Scientist: How does a helical binder grip a site made mostly of loops, where backbone groups and charges lie beside hydrophobic side chains? That is the problem posed by a nucleotidyltransferase domain-containing protein from Bacteroides.

The target sequence: MKYGLEEQTLQTIFLIFGKYPEVEEVILYGSRAKGNFKPFSDIDITLKGKISPETLLSINCAFSESSLPYLFDISIFNDLNNQNLIDHINRWGKVIYTAASTDISANQP

The starting 86-residue minibinder: SLIRELVREMLAAGGGKAAKEAIIAELEKAAKGPSEELEELLFELLMEVYAFMQERPGEVSEDIPALFIEMKRFRKSQRDRYRALQ

Backbone model:
């Protein structure tokens, strides 16, 4: 279990993102990245890549329709304009998935 | 709580559209604004319904996955309402 999430939950998250080759990196931030989460805490994610608004909507729909019980807060890193949030992500963010990996260990867990 | 008992009764009965609607109605009555207690209850109930479905792959009434989706949507709508008030 990493970030308060079971391995099967993380594998489901990776499978969903794997359907979107525009997503180059998935960065977890917030309480789950800092380690001060509650079981019901959101999964805060920001994405790196050339991601259209249409692709972001499709990703959000995929998570909403999934069997995962969590609320996802998904943004595009390069669209962020709140410097305090950007600094938080730079300080605490954990890369949990990369699209270019041929090594399973590079997509944590 | 009444909501917890209603969910468990619906799962024990194997579904039921009226049971699902009663659960949603009770959630709406309980939603007086965002609270940690409501968030914890909703998460616990989502986990119970999820576990029920995982133990019975392909063998559940359509009302049970529908309850799961409706509870997720309810939880998101409560969160969105709270953020709009900030």
């Amino acid at each position: 279990m990493k970030y308060g999430l079971e391995e099967q939950t993380l594998q489901t998250i990776f499978l969903i993102f794997g359907k979107y080759p525009e997503v180059e990196e998935v960065i977890l931030y917030g309480s789950r990245a800092k380690g001060n989460f509650k079981p019901f805490s959101d999964i805060d994610i920001t994405l790196k890549g050339k991601i259209s608004p249409e692709t972001l909507l499709s990703i959000n729909c995929a998570f909403s329709e999934s069997s995962l019980p969590y609320l996802f807060d998904i943004s595009i890193f390069n669209d962020l304009n709140n410097q305090n949030l950007i600094d938080h992500i730079n300080r605490w963010g954990k890369v949990i998935y990369t699209a270019a990996s041929t090594d399973i260990s590079a997509n944590q867990p | 709580s009444l909501i917890r008992e209603l969910v468990r009764e619906m799962l024990a009965a194997g579904g039921g559209k009226a049971a699902k609607e009663a659960i949603i109605a009770e959630l709406e009555k309980a939603a007086k604004g965002p609270s940690e207690e409501l968030e914890e209850l909703l998460f616990e109930l989502l986990m119970e319904v999820y576990a029920f479905m995982q133990e019975r792959p392909g063998e559940v009434s359509e009302d049970i996955p529908a309850l799961f989706i409706e509870m997720k949507r309810f939880r998101k709508s409560q969160r969105d309402r709270y953020r709009a008030l900030q």

Colleague: Its third helix lies against the target's Phe40 and Pro69, and its fourth meets the stretch from Phe63 to Leu71, along with Asp42. Every structure and outcome here is computed, not measured. Each round edits the current lead, the best design so far, and is compared with it.

Scientist: Suppose we change isoleucine 23 to valine. What happens to binding?

Colleague: Predicted binding stays put. Neither side chain, on the second helix, makes steady contact with the target. The start remains the current lead.

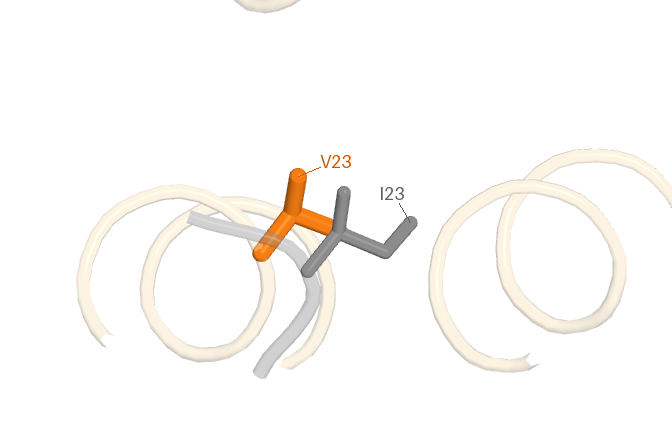
Isoleucine 23 to valine, with the old side chain gray and the new orange; target residues, blue in these close-ups, are too distant to appear. The close-ups each come from a single predicted structure, whose polar contacts are dashed; the text follows the consensus of the predictions, so the two can differ.

Scientist: Is lysine 72 to serine, with arginine 83 to histidine, expected to enhance or reduce affinity?

Colleague: It's expected to reduce it, so neither is kept. On the fourth helix, Lys72 hydrogen-bonds to the target's backbone at Phe63, Ser64, Ser66 and Leu68, while Arg83 forms a salt bridge with its Asp42. The shorter replacements probably can't do the same, but the variant has no reliable modelled position, and the two effects can't be separated.

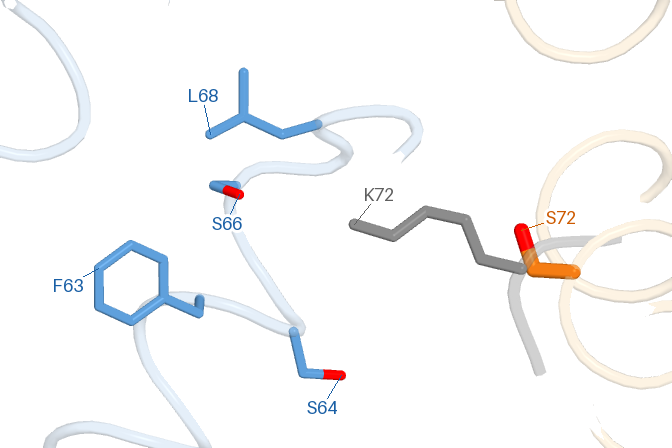
Lysine 72 to serine, with target Phe63, Ser64, Ser66 and Leu68.

Scientist: With tyrosine 50 to tryptophan, would the complex be more or less stable?

Colleague: About equally stable, by prediction. Both rings rest against target Ser67 from the third helix. Tryptophan adds a hydrogen bond to that residue's backbone without evident benefit, so tyrosine stays.

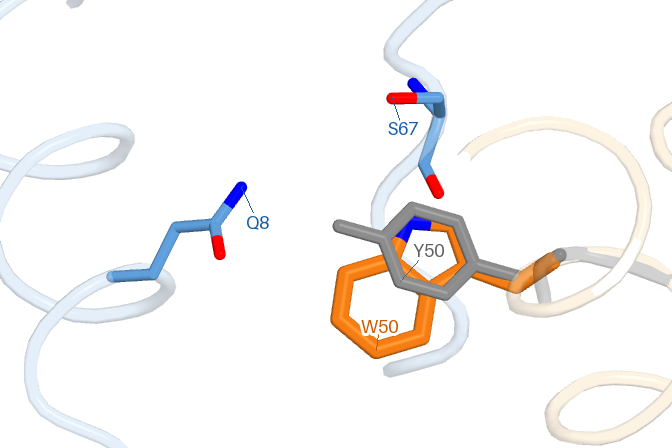
Tyrosine 50 to tryptophan, with target Gln8 and Ser67.

Scientist: Predict the consequence of serine 35 to aspartate for target engagement.

Colleague: Probably no change. This binder loop position has no steady target contact, with or without the charge, and the edit is set aside.

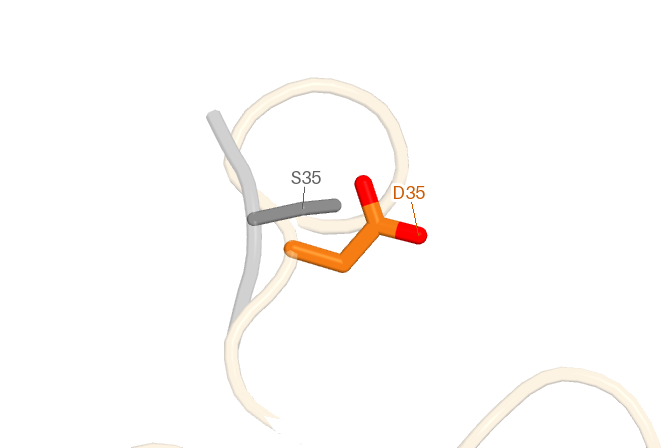
Serine 35 to aspartate, with no target residue near enough to draw.

Scientist: Judge arginine 75 to methionine: does binding drop?

Colleague: No, predicted binding holds steady. Methionine loses arginine's hydrogen bonds to the backbone of target Phe40 and Pro69 but still touches Leu71. Binder Tyr50 gains contact with Pro69, perhaps compensating. The current lead keeps arginine.

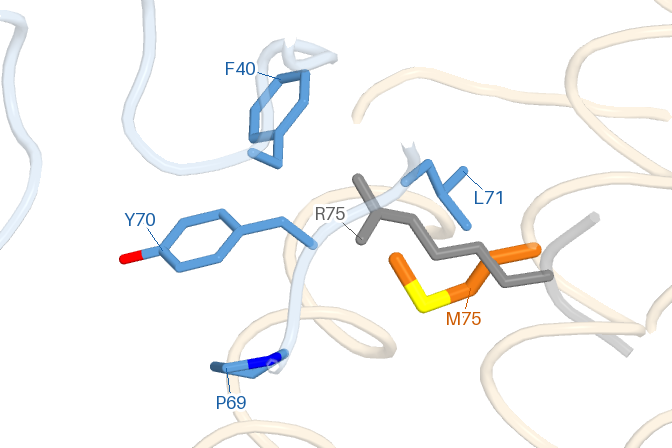
Arginine 75 to methionine, with target Phe40, Pro69, Tyr70 and Leu71.

Scientist: What happens to binding if we change phenylalanine 43 to lysine?

Colleague: Computed binding is about the same. The ring, on the third helix, touches target Pro39, Phe40 and Tyr70, whereas lysine reaches only Phe40. Binder Glu36 and Glu39 also disengage, but new contacts, including a salt bridge from Arg75 to target Asp42, may offset that. The edit isn't kept.

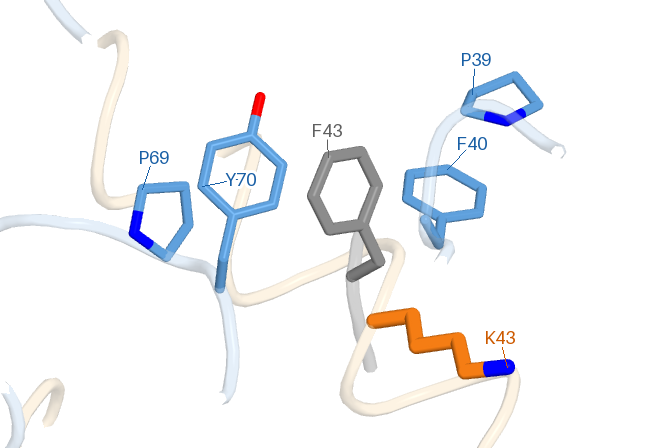
Phenylalanine 43 to lysine, with target Pro39, Phe40, Pro69 and Tyr70.

Scientist: Should phenylalanine 68 to leucine enhance or reduce affinity?

Colleague: It's expected to enhance it greatly, and this becomes the current lead. From the fourth helix, phenylalanine touches the target's Ser67, Leu68 and Pro69; leucine retains only Ser67. Binder Tyr50 gains contact with Pro69, while Arg75 loses its hydrogen bond there. A smaller side chain may fit this loop more comfortably, though the contacts alone don't explain the gain.

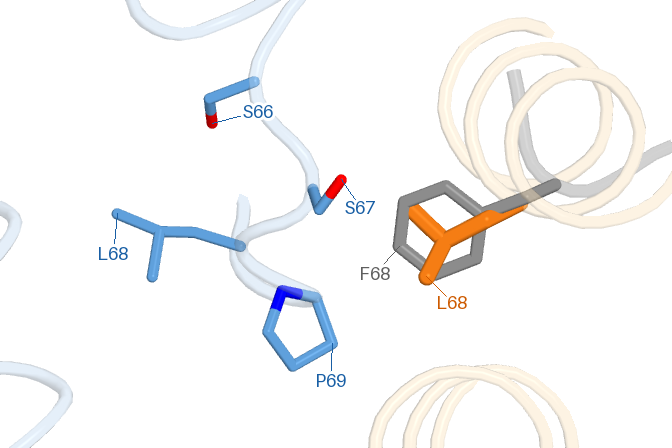
Phenylalanine 68 to leucine, with target Ser66, Ser67, Leu68 and Pro69.

Scientist: Would glutamate 36 to tyrosine make the complex more or less stable?

Colleague: Less stable in the model, so glutamate stays. It pairs with target Lys38 and leans on Phe40. Uncharged tyrosine holds neither contact, and binder Glu39 also leaves Phe40, which plausibly explains the decline.

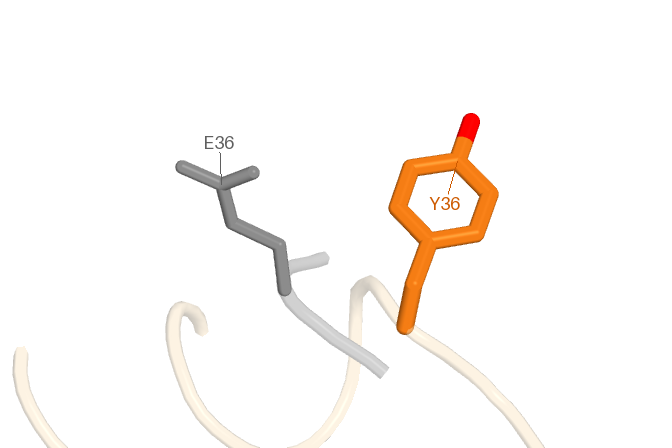
Glutamate 36 to tyrosine, with the old binder overlaid on the new pose and no target residue close enough to show.

Scientist: What does phenylalanine 43 to glycine do to engagement?

Colleague: Stronger engagement is predicted, making this the current lead. The ring's contacts with target Pro39, Phe40 and Tyr70 shrink to a graze of Phe40, and binder Glu36 and Glu39 let go. However, binder Glu44 and Met47 now meet Phe40, and Met47 reaches Pro39. Removing the side chain may make room for these neighbours in a way the long lysine doesn't.

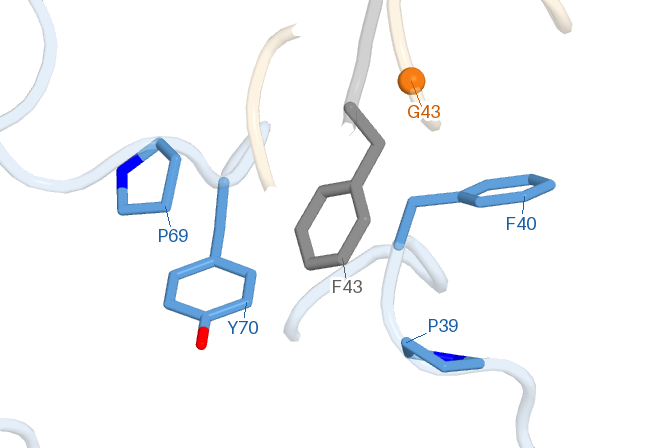
Phenylalanine 43 to glycine, with target Pro39, Phe40, Pro69 and Tyr70.

Scientist: Judge isoleucine 69 to valine together with arginine 79 to proline: does binding drop?

Colleague: Yes, predicted binding drops sharply, and both are discarded. Isoleucine rests on target Glu65, which valine only brushes. Proline loses arginine's salt bridge to target Asp42 and, lacking a backbone amide hydrogen, may disturb the fourth helix. Either edit could contribute.

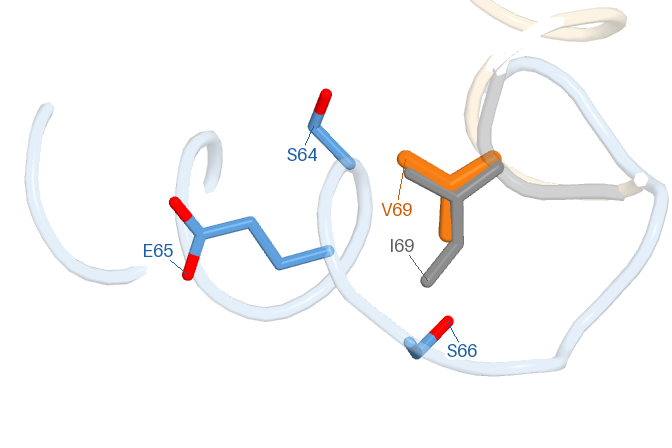
Isoleucine 69 to valine, with target Ser64, Glu65 and Ser66.

Scientist: Suppose we change tyrosine 50 to histidine and tyrosine 82 to arginine. What happens?

Colleague: Predicted binding increases greatly, and both enter the current lead. Tyr50, which by now hydrogen-bonds to target Thr9 and touches target Leu68 and Pro69, gives way to a smaller ring touching only Pro69. Neither residue at binder position 82 makes steady contact. Along that helix, though, Arg75 gains a salt bridge to target Asp42, and Arg79 reaches target Leu71 and the backbone of Phe72. Those gains may explain the result, but neither edit can be credited alone.

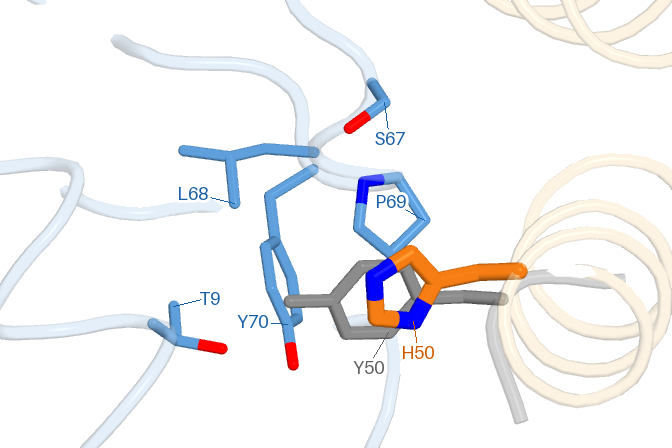
Tyrosine 50 to histidine, with target Thr9, Ser67, Leu68, Pro69 and Tyr70.

Scientist: Is glutamate 40 to tyrosine, with lysine 72 to phenylalanine, likely to enhance or reduce affinity?

Colleague: It's expected to reduce it severely, so neither carries forward. The rings can't reproduce Glu40's salt bridge to target Lys38 or Lys72's hydrogen bonds to the target backbone. That explanation is tentative, because the variant can't be placed with confidence.

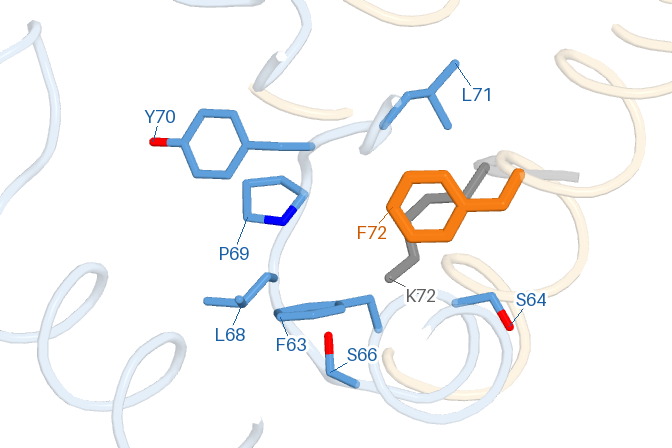
Lysine 72 to phenylalanine, overlaid on the earlier design's pose, with target residues including Phe63, Ser64, Ser66 and Leu68.

Scientist: If leucine 46 to tryptophan goes in, is the complex more or less stable?

Colleague: Far less stable, by prediction, so leucine stays. It sits on the third helix and only grazes target Pro69. Tryptophan may be too bulky there, although how this variant sits is uncertain.

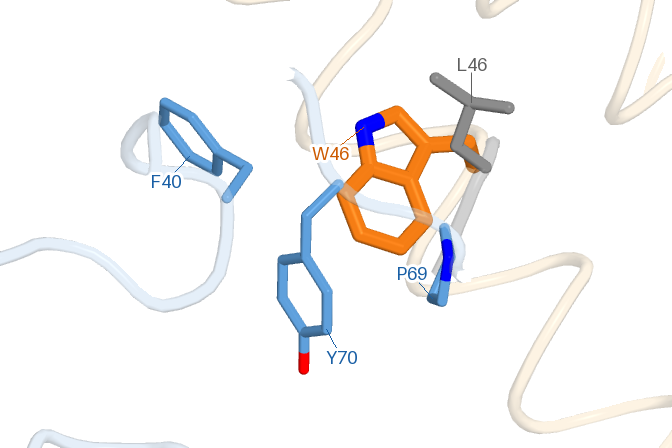
Leucine 46 to tryptophan, with target Phe40, Pro69 and Tyr70.

Scientist: Predict the effect of leucine 46 to phenylalanine on engagement.

Colleague: Much weaker engagement is predicted, and the current lead stands. The ring makes fuller contact, against target Pro69 and Leu71, but binder Glu40 loses its salt bridge, Lys72 its contact with Pro69, and Arg75 its hydrogen bond to target Phe40. As with tryptophan, extra bulk may unseat the surrounding interface.

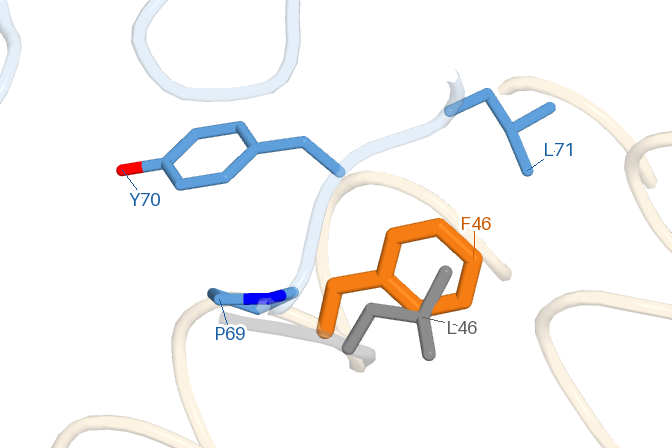
Leucine 46 to phenylalanine, with target Pro69, Tyr70 and Leu71.

Scientist: Judge arginine 79 to methionine: does binding drop?

Colleague: Yes, computed binding drops steeply, so arginine stays. Methionine preserves contact with target Leu71 but loses the salt bridge to Asp42 and the hydrogen bond to Phe72's backbone. Binder Arg75 also loses its bond to target Phe40. Arginine's charged tip seems to matter, consistent with the proline variant.

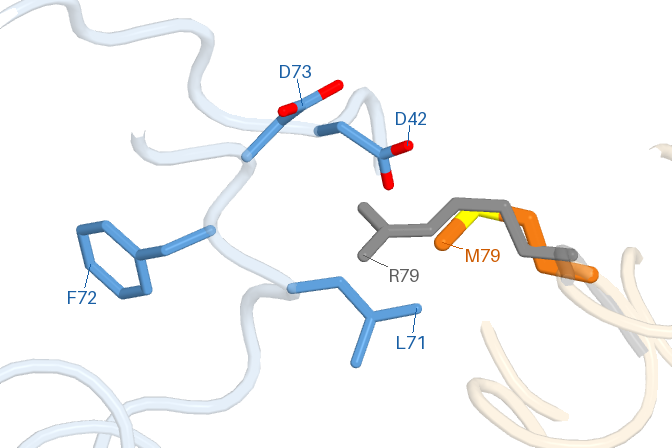
Arginine 79 to methionine, with target Asp42, Leu71, Phe72 and Asp73.

Scientist: What happens to binding with lysine 72 to leucine?

Colleague: Predicted binding decreases greatly, and the edit is dropped. Leucine lies against target Pro69, Tyr70 and Leu71, but has no ammonium group to bond with the backbone carbonyls of the target's Phe63, Ser64, Ser66 and Leu68. Binder Arg79 also loses its bond to target Phe72. Hydrophobic contact apparently can't replace that polar network.

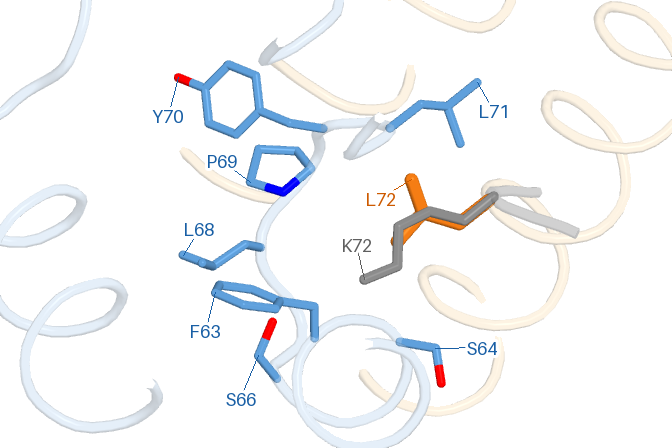
Lysine 72 to leucine, with target Phe63, Ser64, Ser66 and Leu68 through Leu71.

Scientist: Which design is best overall?

Colleague: The current lead, predicted to bind far better than the start, with a confidently modelled interface. It carries phenylalanine 43 to glycine, tyrosine 50 to histidine, phenylalanine 68 to leucine and tyrosine 82 to arginine.

Its sequence: SLIRELVREMLAAGGGKAAKEAIIAELEKAAKGPSEELEELLGELLMEVHAFMQERPGEVSEDIPALLIEMKRFRKSQRDRRRALQ

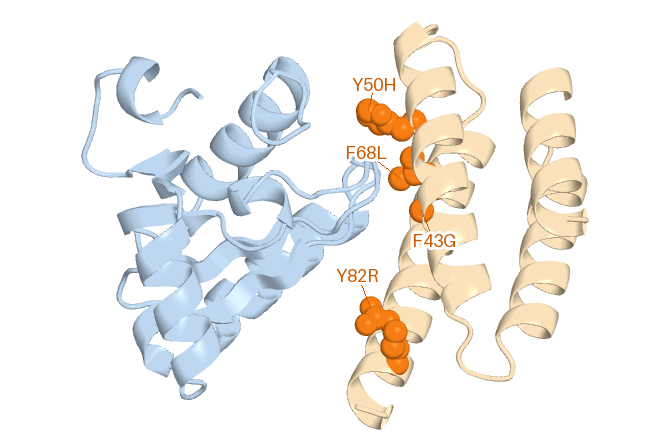
The whole final complex, with the target pale blue, the binder pale orange and side chains that differ from the start as orange spheres.

Scientist: So what does this target want from a binder?

Colleague: The predictions favor positive hydrogen-bond donors on the fourth helix, above all Lys72 for the target's backbone around Ser64, and Arg79 for its Asp42 and Phe72. Binder Arg75 and Arg83 also pair with Asp42, though methionine at 75 is tolerated in the starting design. On the third helix, acidic Glu40 meets target Lys38, while hydrophobic Met47 covers the target's Phe40, Pro69 and Tyr70.

Around these, the predictions favor modest size: leucine at binder position 68, glycine at 43, and histidine at 50, which is supported only together with Arg82. They argue against large rings at 46 and against trading the charges at 72 or 79 for hydrophobic side chains, even ones that still touch the target.